Student: How does a nanobody grip a site made mostly of beta strands, where greasy side chains lie among hydroxyls, charges and backbone groups that need hydrogen-bond partners? The target is an LSM domain-containing protein from Aeromonas, possibly just one domain of it.

Target sequence: MASEHEIRSMIGKRVMLEKKSGAKFFGTLLSFQKERNRVTLGNLTIINKSGGITSTTEKRYFNADSKITPEIA

Starting nanobody: QVQLQESGGGLVQPGGSLRLSCIASGRISNIEIMGWFRQVPGKERTFVSGIIWRSGFAYYVNSVKGRFTISRDRAKNTVYLQMNSLKPEDTAVYYCAAFDASLNKTYWGQGTQVTVSS

Modelled complex:
Amino acid sequence: MASEHEIRSMIGKRVMLEKKSGAKFFGTLLSFQKERNRVTLGNLTIINKSGGITSTTEKRYFNADSKITPEIA
Amino acid sequence: QVQLQESGGGLVQPGGSLRLSCIASGRISNIEIMGWFRQVPGKERTFVSGIIWRSGFAYYVNSVKGRFTISRDRAKNTVYLQMNSLKPEDTAVYYCAAFDASLNKTYWGQGTQVTVSS
């Protein structure tokens, strides 16, 4: 689980967000709202565990407690 | 418009290794992700490993972490899956996949059989 400082350092960068279900979300980290425990990702590519891969330009909100990893170190 | 050709499957004993290859051809300039899925007869195809084509970022299903390594050679338009410490539960048909983000479309190879048995 990333700290607030780590999340803010990734704003504007491509990240992978993984839900506990195993679904993976690759997108640009657009913002972090600490008071709502929320991150916003855009330009997503989504991979579910059953093999579905899809992409969307729609922004989506995620729990900031999700596992978030920078795509490029 | 994208063709994928897998190779490298076979029969191995538990603990053995195999290396799968997948060569992509056709209109591949917009491929964002390549990866591997596997399917056991009577079950749905499941994710194994993927790689972001441009960055080389690799990711895996938990059951193969530490045993399987995905890599790519951009000059050869080829993705590889090095499978070490193979277990009987890894037995499946392995499919290469390539995702075109601009068309929101996944292309699939024909599959290659991996059998882990004593």
């Amino acid at each position: 689980m990333a700290s607030e400082h780590e999340i803010r350092s990734m704003i504007g960068k491509r990240v992978m967000l993984e839900k506990k279900s195993g679904a993976k979300f690759f997108g640009t980290l657009l913002s972090f709202q600490k008071e709502r425990n929320r991150v916003t990702l855009g330009n997503l590519t989504i991979i579910n565990k059953s093999g579905g891969i899809t992409s969307t330009t729609e922004k989506r909100y995620f729990n900031a407690d999700s596992k978030i990893t920078p795509e490029i170190a | 418009q994208v063709q994928l050709q897998e190779s490298g499957g076979g029969l191995v004993q538990p603990g053995g290794s195999l290396r799968l290859s997948c060569i992509a051809s056709g209109r591949i300039s917009n491929i964002e992700i390549m990866g591997w899925f596997r399917q056991v007869p009577g079950k749905e195809r499941t994710f194994v490993s993927g790689i972001i084509w441009r960055s080389g970022f690799a990711y895996y299903v938990n059951s193969v972490k530490g045993r399987f390594t995905i890599s790519r050679d951009r000059a050869k338009n080829t993705v590889y899956l090095q499978m070490n410490s193979l277990k009987p539960e890894d037995t499946a048909v392995y499919y290469c996949a390539a995702f075109d983000a601009s068309l929101n479309k996944t292309y699939w190879g024909q599959g290659t059989q991996v059998t882990v048995s004593s």

Tutor: It has to cover nonpolar surface without stranding polar groups. The structures and outcomes here all come from computation, not from experiment. Numbering runs sequentially along each chain, without an antibody scheme, and each trial makes substitutions in the working design, the best nanobody so far.

Student: In CDR3, binder Asn104 rests against target Thr54 and hydrogen-bonds to it and to the backbone of target Ser55. What does N104E do?

Tutor: Predicted affinity decreases, and no reliable pose emerges. Glutamate is longer and lacks the amide's hydrogen-bond donor, so it probably cannot reproduce those bonds.

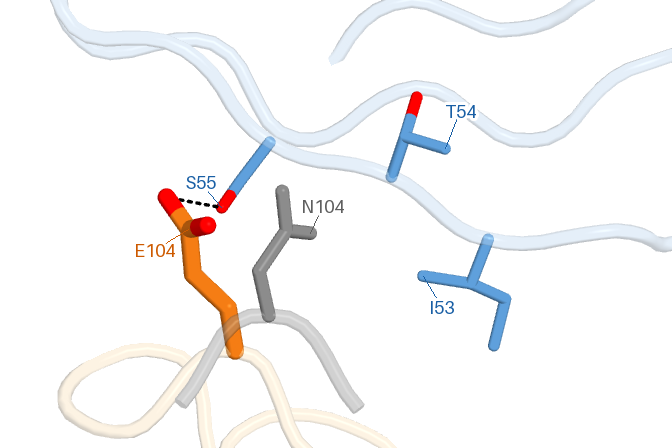
N104E near target Ile53, Thr54 and Ser55, with the old side chain gray, the new one orange and target residues blue. Only one of the repeated predictions is pictured each time, with dashes for its possible hydrogen bonds; the text counts only contacts that most of the models share.

Student: Binder Ala101, also in CDR3, hydrogen-bonds through its backbone to target Ser55. How about A101L?

Tutor: It ranks lower, with its placement uncertain. Leucine retains the backbone groups, so the trouble may be a branched, greasy side chain in polar surroundings.

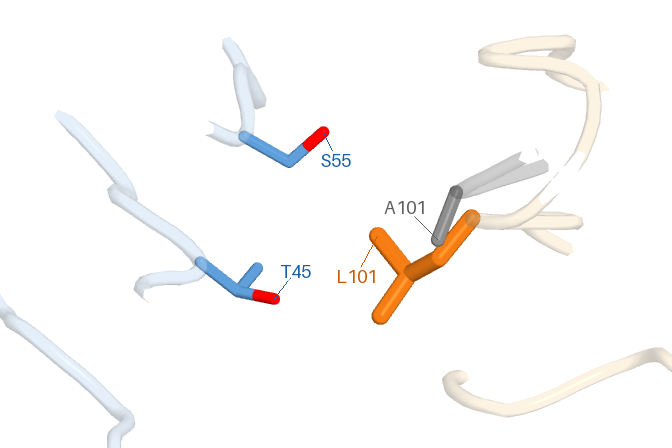
A101L beside target Thr45 and Ser55.

Student: And N104L, replacing the binder amide that bonds to target Thr54 and Ser55?

Tutor: That is a predicted loss, without a dependable model of the complex. Leucine is close to asparagine in shape, but its side chain cannot hydrogen-bond, which suggests shape alone is insufficient.

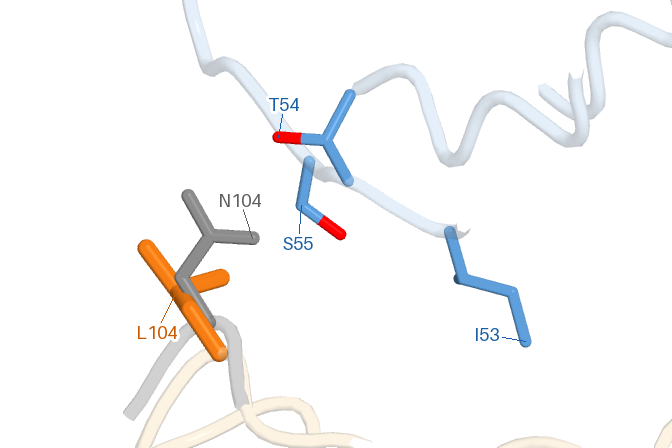
N104L alongside target Ile53, Thr54 and Ser55.

Student: Binder Thr106 in CDR3 only grazes target Ile53. What happens with T106W?

Tutor: Computed binding goes down sharply, and the pose is unresolved. Such a marginal contact explains little, though the bulky indole might crowd the interface or disturb the loop.

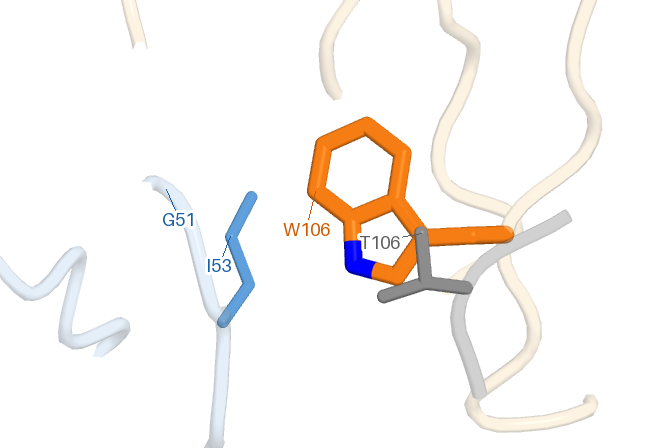
T106W near target Gly51 and Ile53.

Student: What about N104R, at the binder position that bonds to target Thr54 and Ser55?

Tutor: It is predicted to bind worse, with no trustworthy pose. Arginine can donate hydrogen bonds, but at much longer reach. Acidic, nonpolar and basic replacements all rank lower, so this spot seems to suit a short, neutral amide.

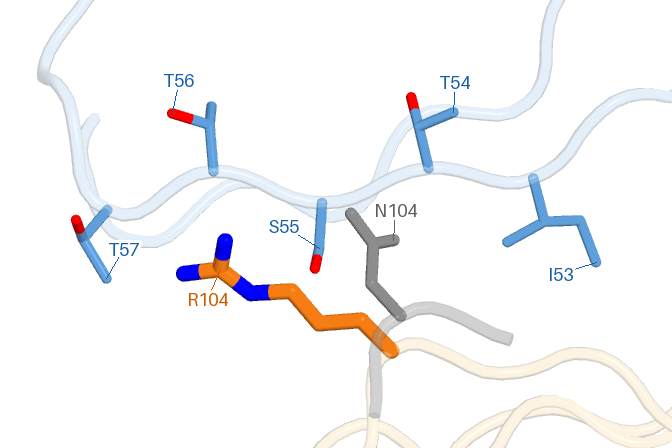
N104R beside the target stretch from Ile53 to Thr57.

Student: In CDR2, binder Phe57 lies against target Met16, Phe26, Thr69 and Glu71. How does F57P fare?

Tutor: Predicted affinity decreases, and the arrangement is uncertain. Proline removes the broad aromatic face and constrains the backbone, either of which could cost that packing.

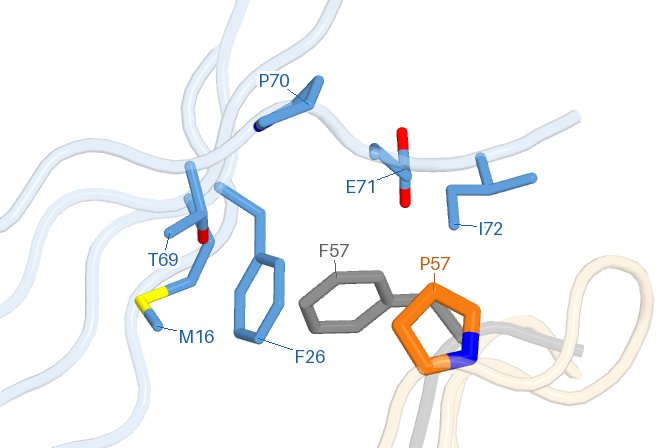
F57P facing target Met16, Phe26, Thr69 and Glu71.

Student: Suppose binder Thr106, with its faint touch on target Ile53, undergoes T106V?

Tutor: The design ranks lower and has no well-defined pose. Valine essentially swaps a hydroxyl for a methyl, so polarity may be useful here, although the contacts do not show why.

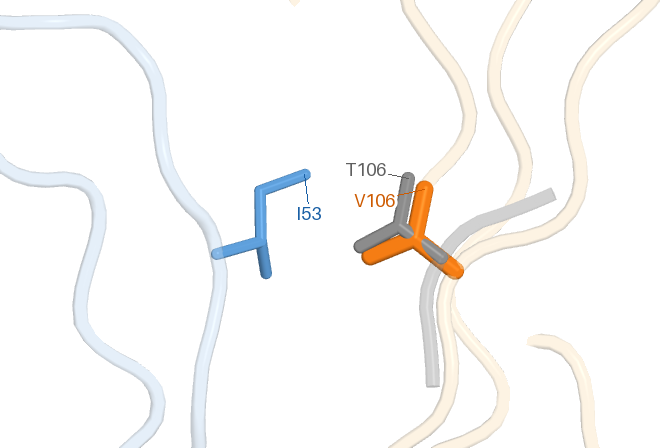
T106V next to target Ile53.

Student: Binder Ile52 in CDR2 sits against target Phe26 and Glu71. What comes of I52Y?

Tutor: A large predicted loss, with no convincing placement. A rigid aromatic ring may not fit the space that the aliphatic side chain occupies.

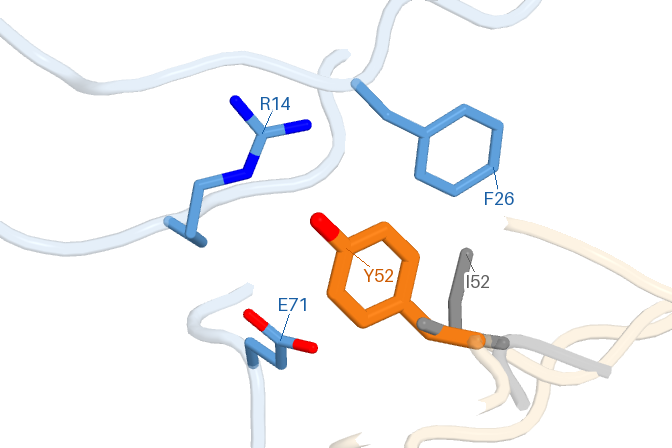
I52Y near target Arg14, Phe26 and Glu71.

Student: What of S55R with F57W? The binder's own Ser55, in CDR2, hydrogen-bonds to target Glu71 and touches Ile72, while its Phe57 covers target Met16, Phe26, Thr69 and Glu71.

Tutor: Computed binding goes down, and the pose is in doubt. Arginine could in principle pair with that glutamate, but enlarging both residues may overcrowd the loop. Neither substitution can be blamed individually.

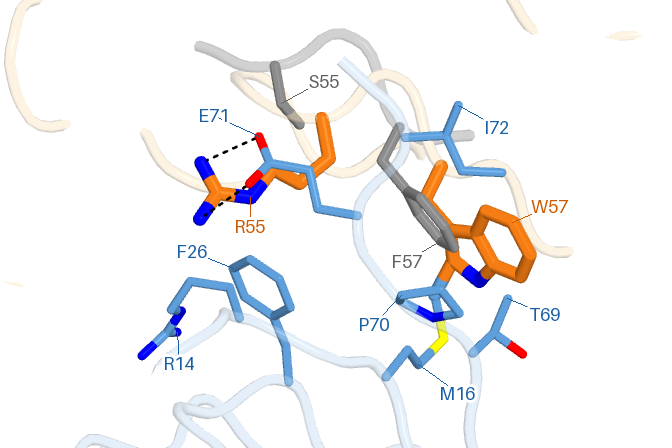
S55R and F57W around target Met16, Phe26, Glu71 and Ile72.

Student: How about A101K with T106Q? Binder Ala101 has its backbone bond to target Ser55, and binder Thr106 skims target Ile53.

Tutor: Predicted affinity increases, and this becomes the working design. Binder Lys101 keeps the backbone bond and adds hydrogen bonds to target Thr45 and the Leu44 backbone, despite the like charge of target Arg14 nearby. Binder Gln106 still only brushes Ile53. Elsewhere, binder Glu32, Ile33 and Phe47 gain packing against target Thr45, Ile53 and Gly51, respectively. Lysine's reach and polar tip offer a plausible explanation, but the credit belongs to the pair.

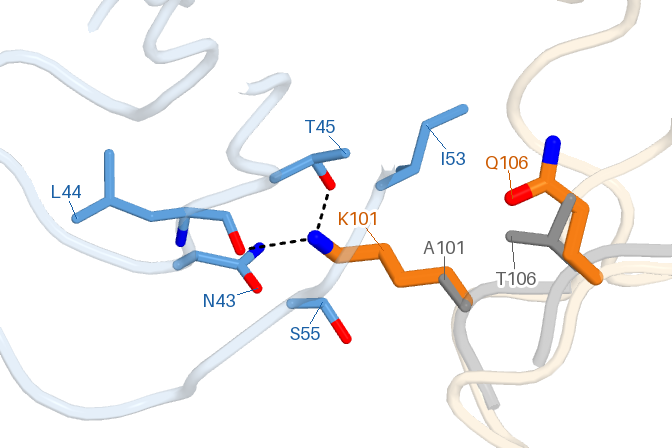
A101K and T106Q with target Leu44, Thr45, Ile53 and Ser55.

Student: Binder Lys101 now bonds to target Leu44, Thr45 and Ser55, close to Arg14. What does K101P do?

Tutor: It ranks far lower, and no pose is credible. Proline has neither the side-chain amine nor a backbone NH, so it probably forfeits those bonds and may also bend CDR3.

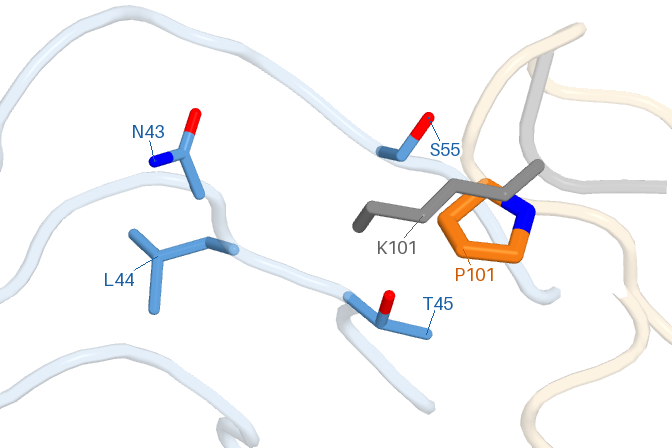
K101P near target Asn43, Leu44, Thr45 and Ser55.

Student: In CDR1, binder Glu32 forms a salt bridge with target Arg14 and both touches and hydrogen-bonds to Thr45. Binder Ile33 packs against target Ile47 and Ile53. What follows from E32G with I33Y?

Tutor: Computed binding goes down steeply, leaving the pose undetermined. Glycine removes the carboxylate, while tyrosine puts a larger ring against the isoleucines. Either or both could be responsible.

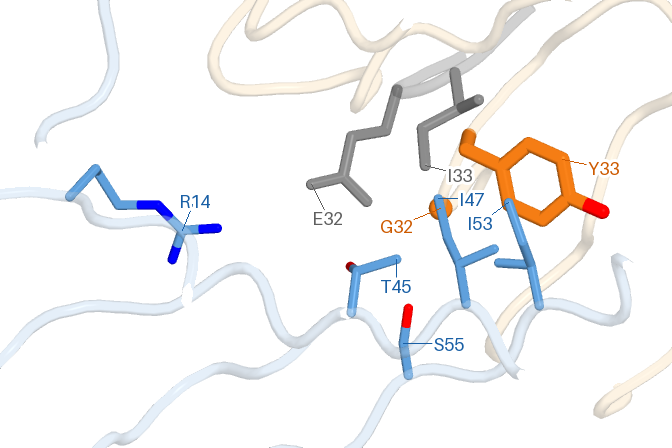
E32G and I33Y by target Arg14, Thr45, Ile47 and Ile53.

Student: Binder Phe99 in CDR3 lies across target Thr45, Ile53, Thr54 and Ser55. And F99Y?

Tutor: That gives a predicted gain and is carried forward. Tyr99 still packs against target Ile53 and Thr54, and now hydrogen-bonds to both the side chain and backbone of target Ser55. Binder Lys101 also settles against that serine, while binder Ser55 loses its packing with target Ile72. The added hydroxyl likely satisfies the strand's polar groups while the ring covers its nonpolar surface.

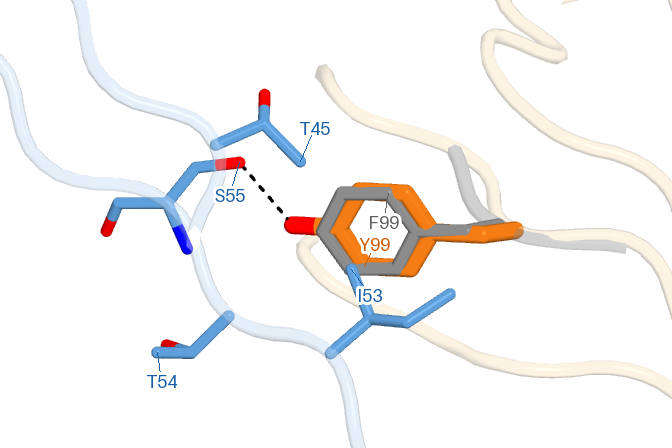
F99Y against target Thr45, Ile53, Thr54 and Ser55.

Student: Binder Ile52 still contacts target Phe26 and Glu71. How does I52M compare?

Tutor: It is predicted to bind better, so the working design takes Met52. Its partners are unchanged, and binder Lys101 loses its packing against target Ser55, so the contacts do not explain the gain. Perhaps a flexible, unbranched chain adapts to this space more readily than isoleucine or tyrosine.

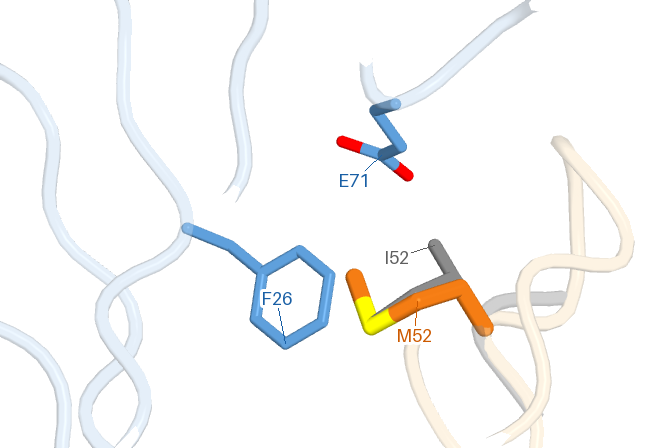
I52M beside target Phe26 and Glu71.

Student: What about Y99F with Q106I? Binder Tyr99 packs against target Ile53 and Thr54 and bonds to Ser55, while binder Gln106 hardly reaches Ile53.

Tutor: Predicted affinity decreases. Phe99 again lies across target Thr45, Ile53, Thr54 and Ser55, without the hydrogen bonds, and Ile106 packs against Ile53. Binder Ser55 and Tyr59 pick up target Ile72 and Phe26, respectively, while binder Phe47 leaves target Ser50. The added packing apparently fails to repay the lost hydroxyl. That agrees with the F99Y trial, though isoleucine's own effect is not isolated.

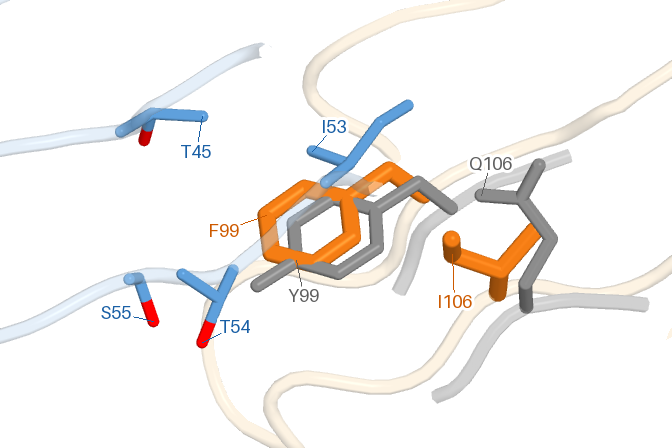
Y99F and Q106I near target Thr45, Ile53, Thr54 and Ser55.

Student: And I33V with Y99H? Binder Ile33 rests on target Ile47 and Ile53, and binder Tyr99 has its packing on Ile53 and Thr54 and its bonds to Ser55.

Tutor: The predicted loss is large. Val33 only grazes target Thr45 and Ile53. His99 keeps the packing and the bond to the target Ser55 side chain, but its bond to the target backbone moves to Ile53. In the framework, binder Phe47 shifts from target Ser50 and Gly51 to Lys24 and Ile47, and binder Glu44 meets Ser50. The smaller side chains may let the nanobody settle differently, though their effects cannot be separated.

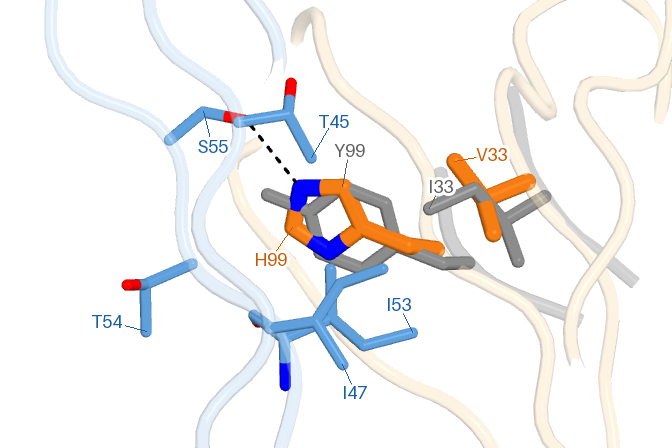
I33V and Y99H with target Thr45, Ile47, Ile53, Thr54 and Ser55.

Student: In the working design, binder Phe57 covers target Met16, Phe26 and Glu71. What is the effect of F57I?

Tutor: It ranks much lower. Ile57 packs only against target Glu71, and that glutamate loses both its contact with binder Met52 and its hydrogen bond to binder Ser55. The phenyl ring seems both to span the nonpolar patch and to position its CDR2 neighbours.

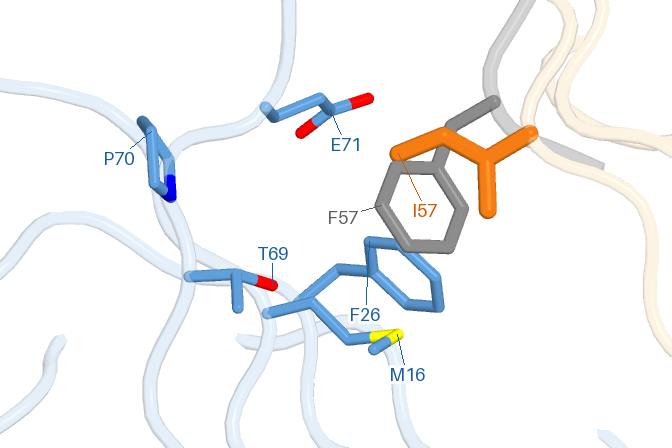
F57I facing target Met16, Phe26 and Glu71.

Student: Which design comes out on top?

Tutor: The one carrying I52M, F99Y, A101K and T106Q. It ranks far higher than the start, and its interface is predicted with confidence.

Final nanobody: QVQLQESGGGLVQPGGSLRLSCIASGRISNIEIMGWFRQVPGKERTFVSGIMWRSGFAYYVNSVKGRFTISRDRAKNTVYLQMNSLKPEDTAVYYCAAYDKSLNKQYWGQGTQVTVSS

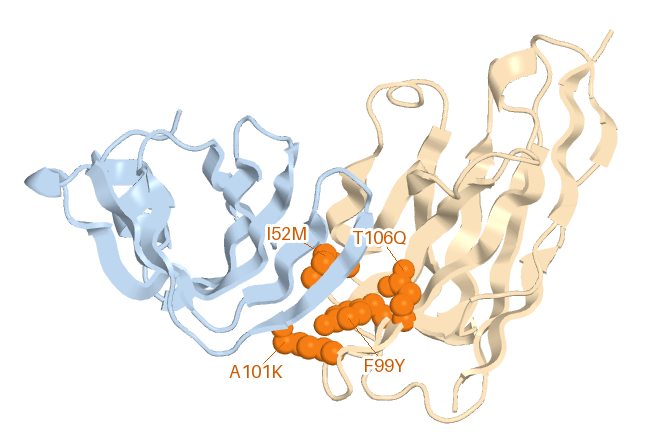
The final complex, with the target pale blue, the binder pale orange and side chains that differ from the start as orange spheres.

Student: So what does this target want from a binder?

Tutor: Along target Ile53, Thr54 and Ser55, the predictions favor packing combined with well-placed hydrogen bonds, from a hydroxyl-bearing ring at binder position 99 and a short amide at 104. Binder Lys101 and Glu32 bond to target Thr45, although Glu32's salt bridge is absent from the final model. Lysine at 101 is favored together with polar glutamine at 106, and was never introduced alone.

Around target Met16, Phe26 and Glu71, the predictions favor phenylalanine at binder position 57 and flexible methionine at 52, with binder Ser55 bonding to the glutamate. Binder Ile33 covers target Ile47 and Ile53, though it is only ever changed in pairs. Framework Phe37 and Phe47, along with CDR2 Tyr59, add packing whose value is untested.

In the binder, the predictions argue against proline at 57 or 101, leucine at 101, isoleucine at 57, tyrosine at 52, tryptophan or valine at 106, and charged or greasy replacements for Asn104.